Designing a minibinder against an LprI-like N-terminal domain

The binder covers a mostly helical surface of the lysozyme inhibitor LprI-like N-terminal domain-containing protein, where hydrophobic side chains lie among acidic residues, glycine-containing loops and a short stretch of strand. It is a 63-residue minibinder that meets this surface with two helices. All structures and outcomes here are computed, so each verdict reflects a predicted interface and no measured affinity.

Target sequence: MKKIMILAVSLIVSISSFAGYKDDMMIRMEIKEKSVEKSFGGSNAEMKNAAAAIYEGWDEELNKVYKLLMAKLSKNEQLKLRDEERAWIKKRDKKAKAEANTFCDTVNGERLCGTGYGLAYTESLIATTKERAVELSKRYEKLK

Starting binder sequence: MSSSKKDKIDDILRRFKRFARIFRNDLFDDDDSEKSREERKKVAEREFRRYVRKLAKELEALL

Computed backbone of the complex, before any changes:
């Protein structure tokens, strides 16, 4: 029993080592997402905390691949990527607000947002940050 | 970035399940002040109905 489980884990790790950077990142994040999956069946606070943890994981992955990419780029290419990333952050934040506005209404000229706002905002950050991390991972894989 | 149609449908299903949970919790949790309880239920119903319509449009765009 223990020997079979140890062998299966070793095989999975070996396969991941040959899959490339993007696929390794996807496996790491799949494990993290599964580790908090039960919290999405809980209270609103538990769900928000789980989404925040997933976002932090994708943000960490994005930052890691950004640094790896920067280390291989020329100075001019680094400046272009930095400007591109700054513009992307603005688009990310704008989209997250737009998605979360589904949970807001105007009442007597005052904007009021419900309990779903925070989760909708964070879910949007997860989706766009994952998409960006995947994109930069592919760029990193193409460098030689 | 391209995603398969299957992946996009799975994402819609996941989001529906999560926001239906928010709605359920809002209807049946008693942590709110009594003054705003009925208003919060009305808000929760309106917001969830709006979100369901949003997801339906996203799904239709995939068909």
């Amino acid at each position: 029993m223990k020997k079979i489980m140890i062998l299966a884990v070793s095989l999975i790790v070996s396969i991941s080592s040959f899959a490339g950077y993007k696929d390794d990142m996807m496996i790491r994040m799949e494990i993290k997402e599964k580790s908090v999956e039960k919290s999405f069946g809980g209270s609103n606070a538990e769900m928000k905390n789980a989404a925040a943890a997933i976002y932090e994981g994708w943000d960490e992955e994005l930052n890691k691949v950004y640094k790896l990419l920067m280390a291989k780029l020329s100075k001019n290419e680094q400046l272009k990527l930095r400007d591109e990333e700054r513009a992307w952050i603005k688009k990310r934040d704008k989209k997250a607000k737009a998605e979360a506005n589904t949970f807001c209404d105007t009442v007597n000229g005052e904007r009021l947002c419900g309990t779903g706002y925070g989760l909708a905002y964070t879910e949007s950050l997860i989706a766009t940050t994952k998409e960006r991390a995947v994109e930069l991972s592919k760029r990193y894989e193409k460098l030689k | 970035m391209s995603s398969s149609k299957k992946d996009k449908i799975d994402d819609i299903l996941r989001r529906f399940k999560r926001f239906a949970r928010i709605f359920r919790n809002d209807l049946f949790d008693d942590d709110d002040s009594e003054k705003s309880r009925e208003e919060r239920k009305k808000v929760a119903e309106r917001e969830f109905r709006r979100y369901v319509r949003k997801l339906a449009k996203e799904l239709e765009a995939l068909l």

At the start, the binder's first helix, including positions 18 to 26, lies against the target's F40, N44, M47, L119 and E123. Its second helix, including positions 46 to 58, faces the target's E99 and T102 to D105. Each variant swaps binder residues in the best design so far, called the parent, and is compared with it.

Variant I22Y+D26Q underperforms the starting design in silico. In the first helix, I22 rests against the target's N44, M47 and L119. Tyrosine keeps those contacts and adds hydrogen bonds to the target's K48 and T115 backbone. Q26 still bonds to T115 but loses the aspartate's bond to N44, and the binder's K54 loses its salt bridge to the target's E99. These losses may outweigh the ring's wider reach.

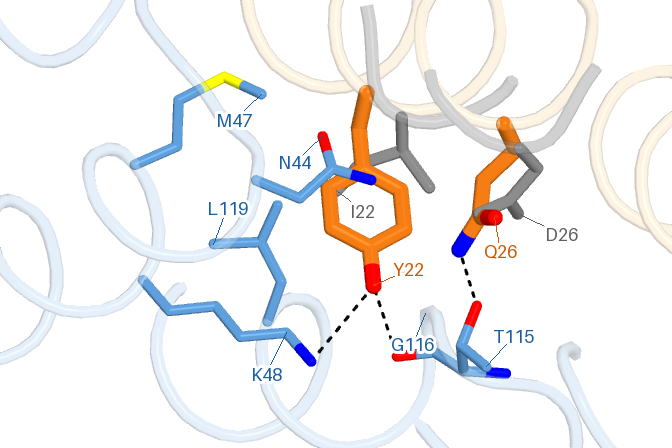
I22Y+D26Q beside the target's N44, M47, K48, T115, G116 and L119, with old side chains gray, new ones orange and target residues blue. Here and below, any dashes link polar atoms that lie close in one sampled model; the text follows the consensus of the predictions, so the two can differ.

With I22V+R46F+R50M, the design underperforms by a wide margin in silico. It has no reliable placement, so only the old contacts can be read. Valine shortens the side chain at 22, while the other swaps remove both second-helix arginines that pair with the target's D105. R50 also bonds to the backbone of the target's T102 and C104, which a methionine side chain cannot reproduce.

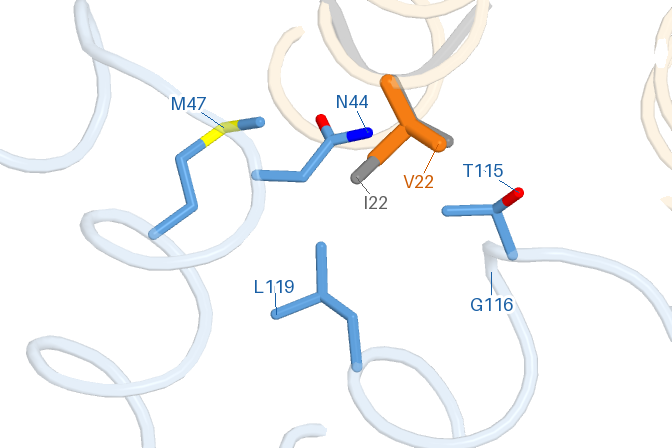
I22V near the target's N44, M47, T115, G116 and L119.

Next, E47M+Y51M underperforms in silico. The binder's E47 lies on the target's F103 and bonds to the G114 backbone, while Y51 covers the target's T102 and F103. Two flexible methionines give up a polar group and a flat ring, either of which might help seat the second helix. The model leaves the binder's position uncertain.

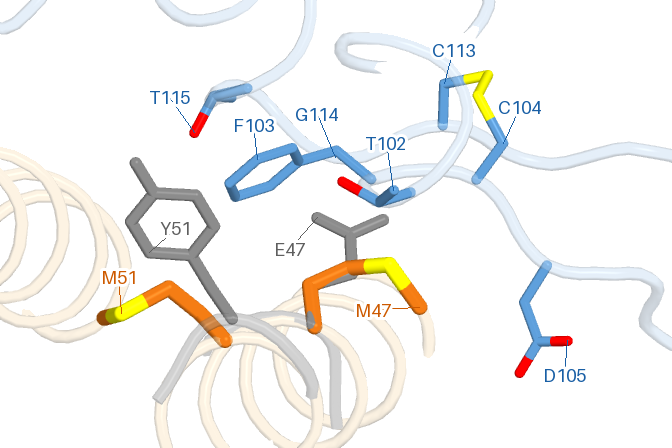
E47M+Y51M beside the target's T102 to D105 and C113 to T115.

Variant M1H+R18F+E47M heavily underperforms in silico. The binder's first residue has no lasting target contact, but R18 lies on the target's F40 and pairs with E123. Phenylalanine cannot form that salt bridge, and methionine again removes the polar tip at binder position 47. No dependable complex emerges to show which loss matters more.

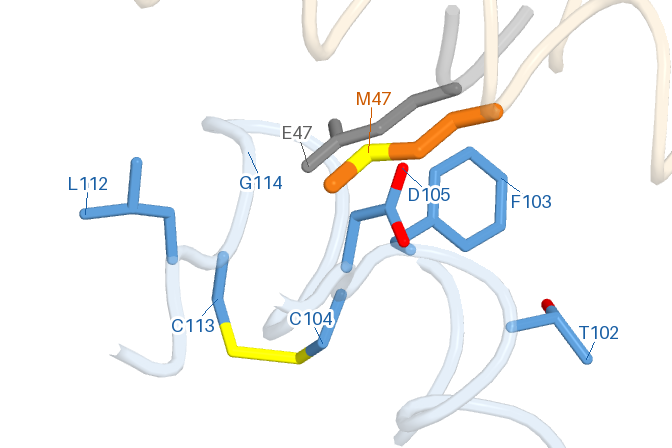
E47M near the target's T102 to D105 and L112 to G114.

The pair S2T+E47R underperforms in silico. The binder's S2 sits in the terminal loop without a steady partner. Arginine at 47 might seem suited to the target's acidic D105, yet the binder finds no convincing fit. A third arginine beside its R46 and R50 may be too bulky or too positive for this spot.

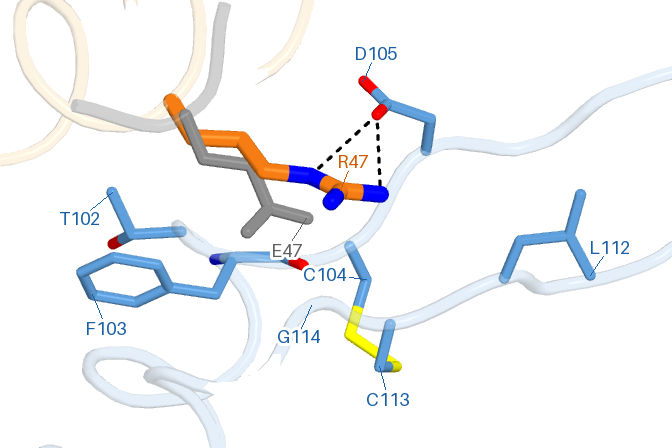
E47R near the target's T102 to D105 and L112 to G114.

For R18K+F19W, the result is severe underperformance in silico. The binder's F19 fits among the target's F103, G116, L119, A120 and E123, where the larger tryptophan may lack room. Lysine keeps the charge at 18 but lacks arginine's flat, multiply bonding head. Without a trustworthy model of the complex, both explanations remain tentative.

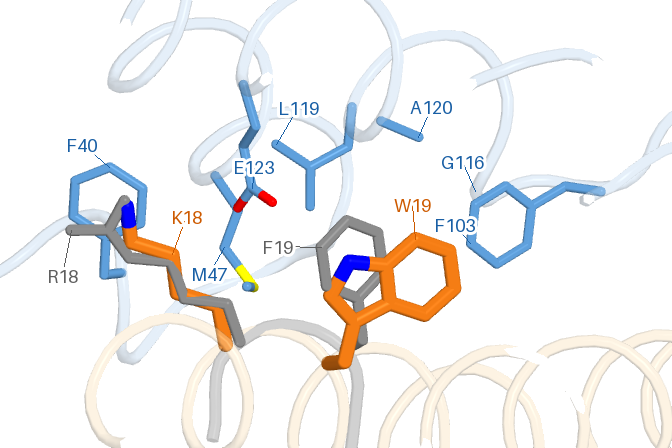
R18K+F19W among the target's F40, M47, F103, G116, L119, A120 and E123.

Variant R18N+K54R underperforms the parent greatly in silico. The short, neutral asparagine cannot replace R18's salt bridge to the target's E123, whereas arginine at 54 could in principle keep the pairing with the target's E99. The binding arrangement is unresolved, so neither expectation can be checked.

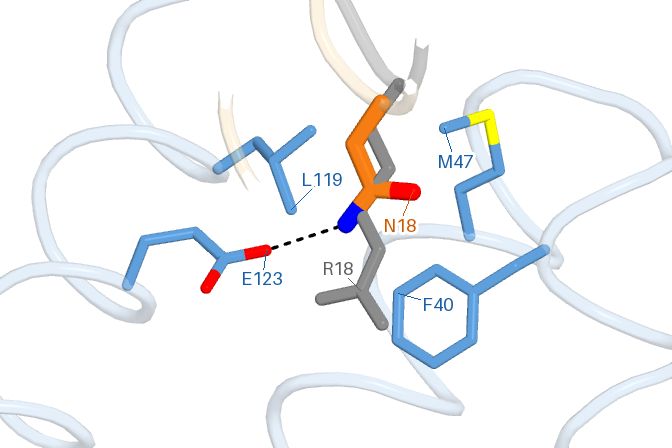
R18N near the target's F40, M47, L119 and E123.

Variant R18D+E47Q outperforms the starting design in silico and becomes the parent. Glutamine has about the reach of glutamate without the charge. It stays on the target's F103, trades the G114 backbone bond for one to the F103 backbone, and hydrogen-bonds to D105, which the old side chain would repel. D18 touches the target's M47 but puts a negative charge near E123. Position 47 is thus the likelier source of the gain, although the swaps are not tested separately.

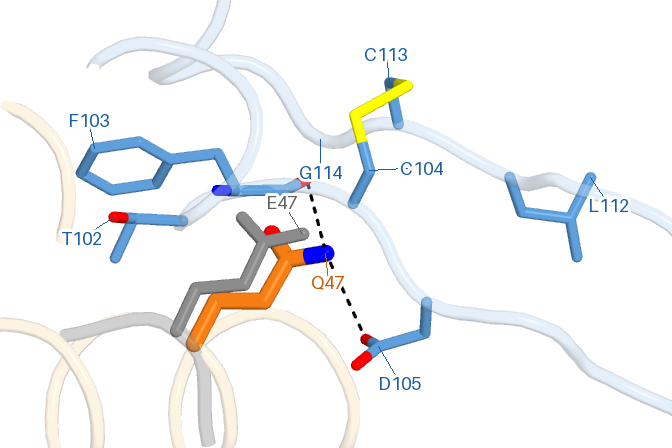
E47Q beside the target's T102 to D105 and L112 to G114.

On this new parent, D18N+R21F+Q47L underperforms badly in silico. Leucine cannot make Q47's hydrogen bonds to the target's F103 backbone and D105. Phenylalanine replaces the long, charged R21 that lies along the target's G41 and M47. Asparagine removes the like-charge pairing at 18, but any benefit is hidden, and the binder cannot be placed with confidence.

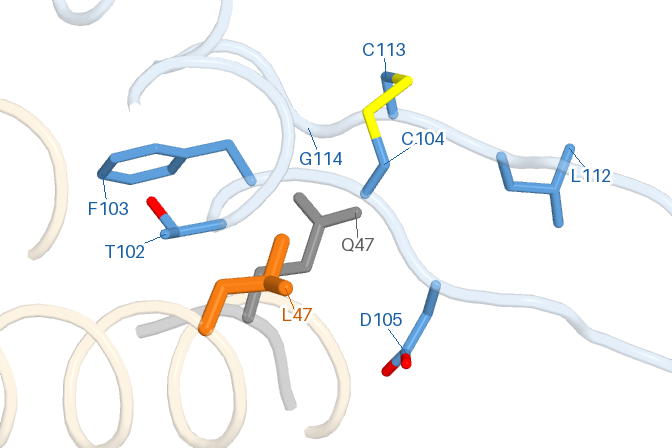
Q47L near the target's T102 to D105 and L112 to G114.

The shorter side chains of D26S+Q47N underperform in silico. The binder's D26 bonds to the target's N44 and T115, while serine holds no steady contact. N47 still touches the target's F103 but loses both of glutamine's hydrogen bonds. Reach appears to matter here, since asparagine offers the same amide one carbon closer to the helix.

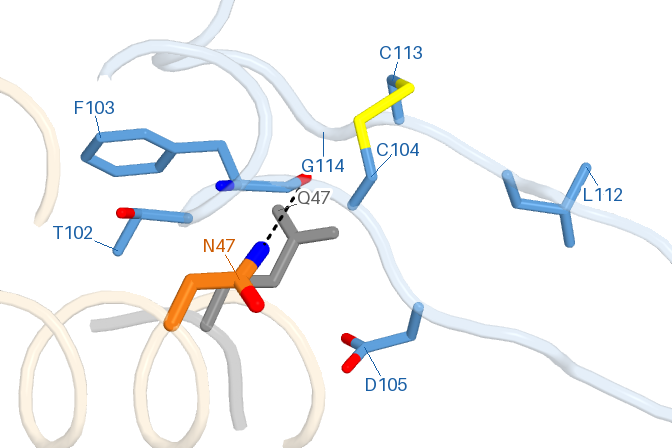
Q47N beside the target's T102 to D105 and L112 to G114.

In silico, Q47R+Y51F underperforms by a long way. Arginine replaces the amide that bonds to the target's F103 backbone and D105, and phenylalanine removes the hydroxyl from the ring over T102 and F103. As in the earlier variant with arginine at 47, no clear binding mode appears, consistent with a poor fit for a large cation.

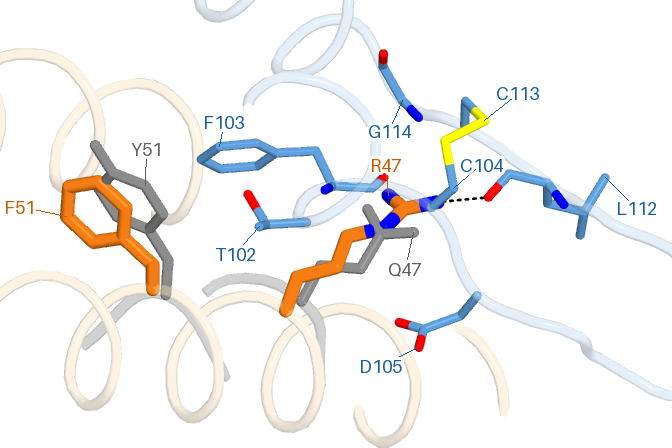
Q47R+Y51F beside the target's T102 to D105 and L112 to G114.

Variant R14Y+K54P underperforms in silico. The parent's R14 and K54 form salt bridges with the target's E123 and E99, one from each helix, and both disappear. The binder adopts a different pose, with Y14 against the target's R86 and I89 and no stable contact for P54. Proline may also distort the second helix.

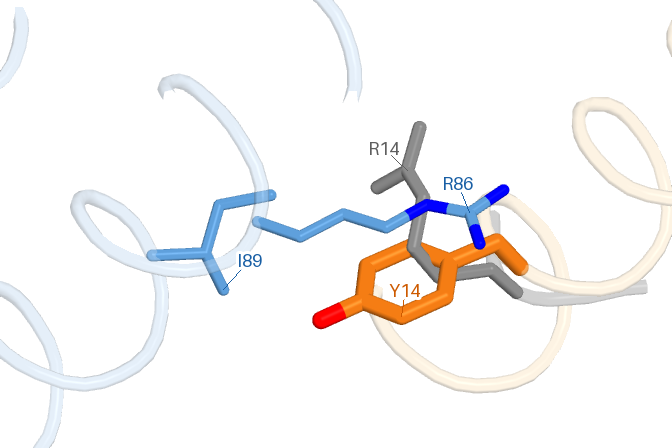
R14Y near the target's R86 and I89, with the old binder overlaid on the new pose.

Swapping in I22H+E58K outperforms the parent in silico, and both changes are carried forward. Histidine stays against the target's N44 and L119 and adds hydrogen bonds to N44 and the T115 backbone, suggesting that a compact polar ring suits this partly polar site. Position 58, previously without a steady partner, now pairs with the target's E99, while the binder's K54 shifts from E99 to a hydrogen bond with T102. Either swap could contribute.

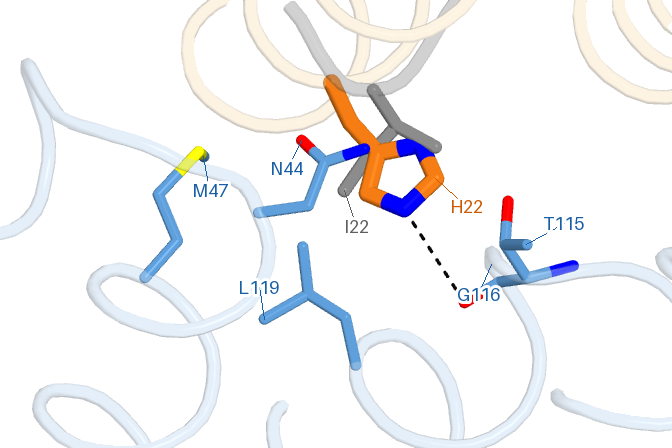
I22H among the target's N44, M47, T115, G116 and L119.

Variant K8Q+F16Y performs on a par with the parent in silico and is not kept. Glutamine gives up K8's salt bridge to the target's E131, and neither ring at binder position 16 engages the target steadily. That salt bridge, near the start of the first helix, seems dispensable.

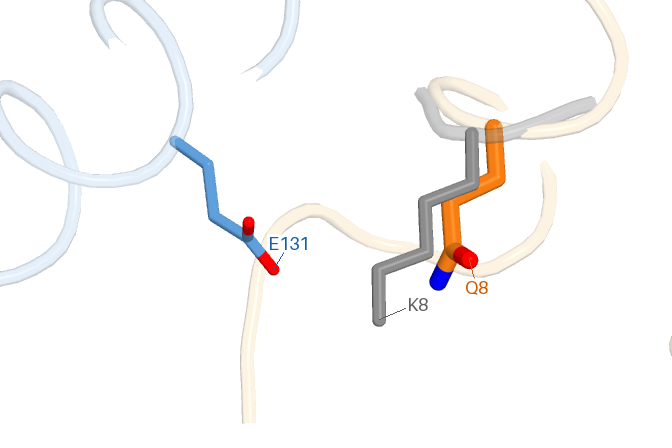
K8Q near the target's E131.

With D18Y+R46K, the binder underperforms in silico. D18 in this parent touches the target's F40, M47 and E123, whereas tyrosine touches only F40. K46 preserves the salt bridge to the target's D105. The narrower contact at 18 may be responsible, but the contacts give no clear answer, as the swap also removes an unfavorable charge.

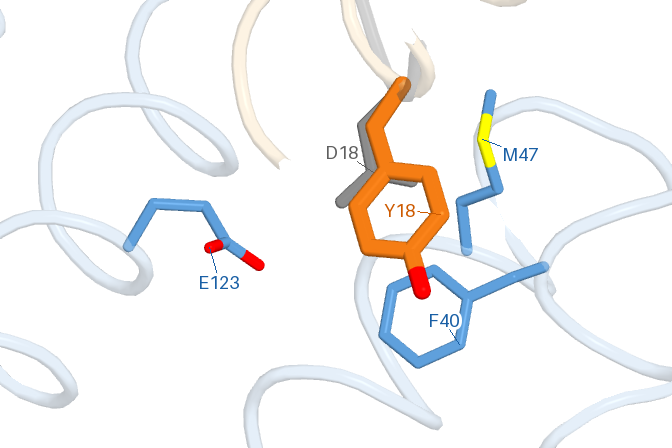
D18Y beside the target's F40, M47 and E123.

The triple swap S4E+K8Q+R21K roughly matches the parent in silico, so the parent stays. Binder position 4 has no regular partner in either form, and Q8 only grazes the target's E131. K21 lies along the target's G41 and M47 as arginine does, suggesting that either long, basic side chain can serve.

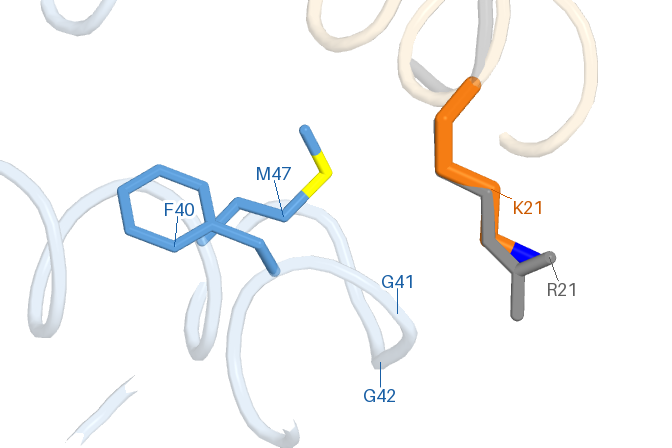
R21K beside the target's F40, G41, G42 and M47.

Variant D18R+F19A+R21K outperforms the parent in silico and takes its place. The restored R18 lies on the target's F40 and M47 and forms salt bridges with both E33 and E123, replacing repulsion with attraction. K21 adds a bond to the target's G41 backbone. Alanine abandons F19's contacts with the target's F103, L119 and A120, but the binder's Y51 now reaches A120 and its H22 reaches M47. Removing the ring may let its neighbors settle, though no swap can be credited alone.

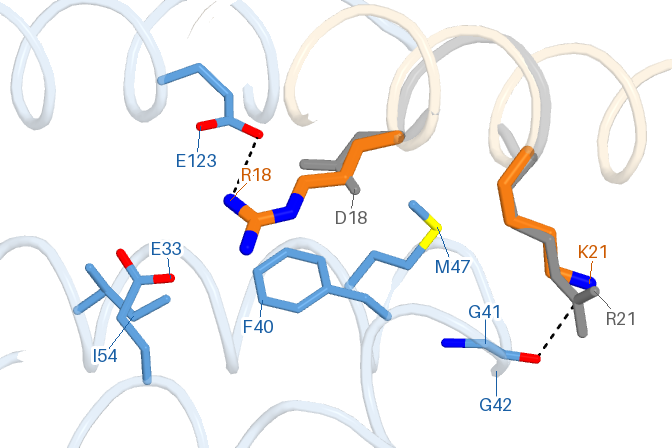
D18R+R21K among the target's E33, F40, G41, G42, M47, I54 and E123.

Against that parent, H22L+K54F underperforms in silico. Leucine touches the target's N44, F103, G116 and L119 but cannot make histidine's hydrogen bonds to N44 and the T115 backbone. F54 lies against the target's E99 and T102, with no positive charge to complement the glutamate. The added nonpolar contact apparently fails to repay the lost polar chemistry.

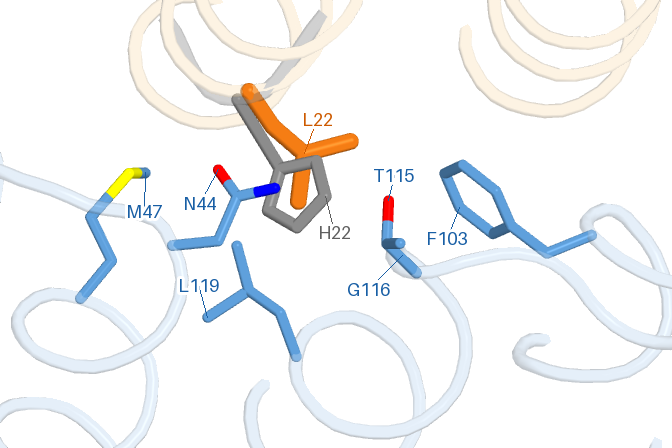
H22L among the target's N44, M47, F103, T115, G116 and L119.

Variant H22L+Y51F sharply underperforms in silico. Leucine again forfeits both hydrogen bonds at 22, and the binder's D7 loses a salt bridge to the target's K130. F51 keeps tyrosine's contacts with the target's F103 and A120 and adds T102. The missing hydroxyl has no modelled bond to the target, so the contacts do not explain the size of the drop.

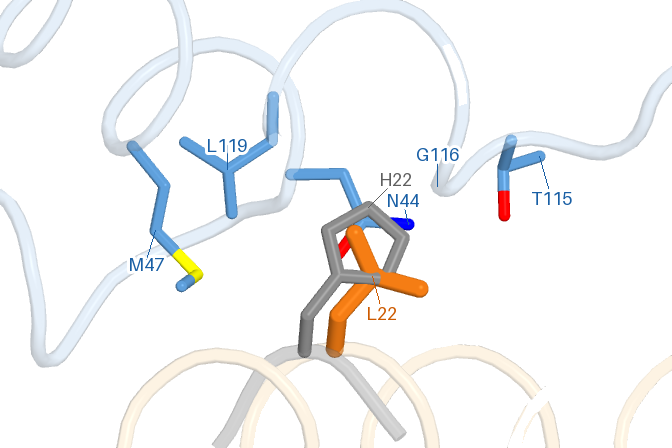
H22L near the target's N44, M47, T115, G116 and L119.

The best design overall is the one produced by D18R+F19A+R21K. It far outperforms the start in silico and has a confidently predicted interface. With position 18 back at arginine, its net changes are F19A+R21K+I22H+E47Q+E58K.

Final binder sequence: MSSSKKDKIDDILRRFKRAAKHFRNDLFDDDDSEKSREERKKVAERQFRRYVRKLAKKLEALL

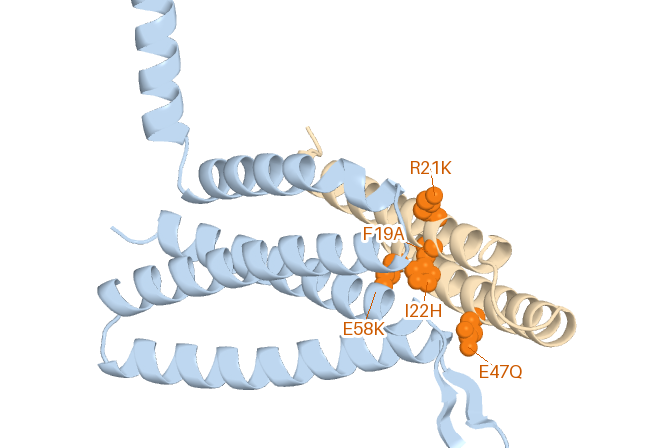
The whole final complex, with the target pale blue, the binder pale orange and side chains that differ from the start as orange spheres.

On the binder's first helix, the predictions favor arginine at 18, lying over the target's F40 and M47 and reaching E33 and E123. They favor histidine at 22 and aspartate at 26, which join the untested N25 in a hydrogen-bond network around the target's N44 and T115. Position 21 takes lysine or arginine, and alanine suffices at 19 in the final setting. The binder's D7 and D11 pair with the target's K130, and its R15 with E99, though none of these is varied.

On the second helix, the predictions favor glutamine at 47, neutral and long enough to bond to the target's F103 backbone and D105. The binder's R46 and R50 supply positive charge to D105, Y51 covers the target's F103 and A120, and lysines at 54 and 58 face its E99.

The choices to avoid, inferred from variants with several swaps, are nonpolar, shorter or positive side chains at binder position 47, aliphatic residues or tyrosine at 22, aromatic rings at 18, tryptophan at 19, proline at 54, and replacements for D26 or Y51. Overall, the predictions favor side chains that cover the target's hydrophobic patches while also bonding to the polar groups around them.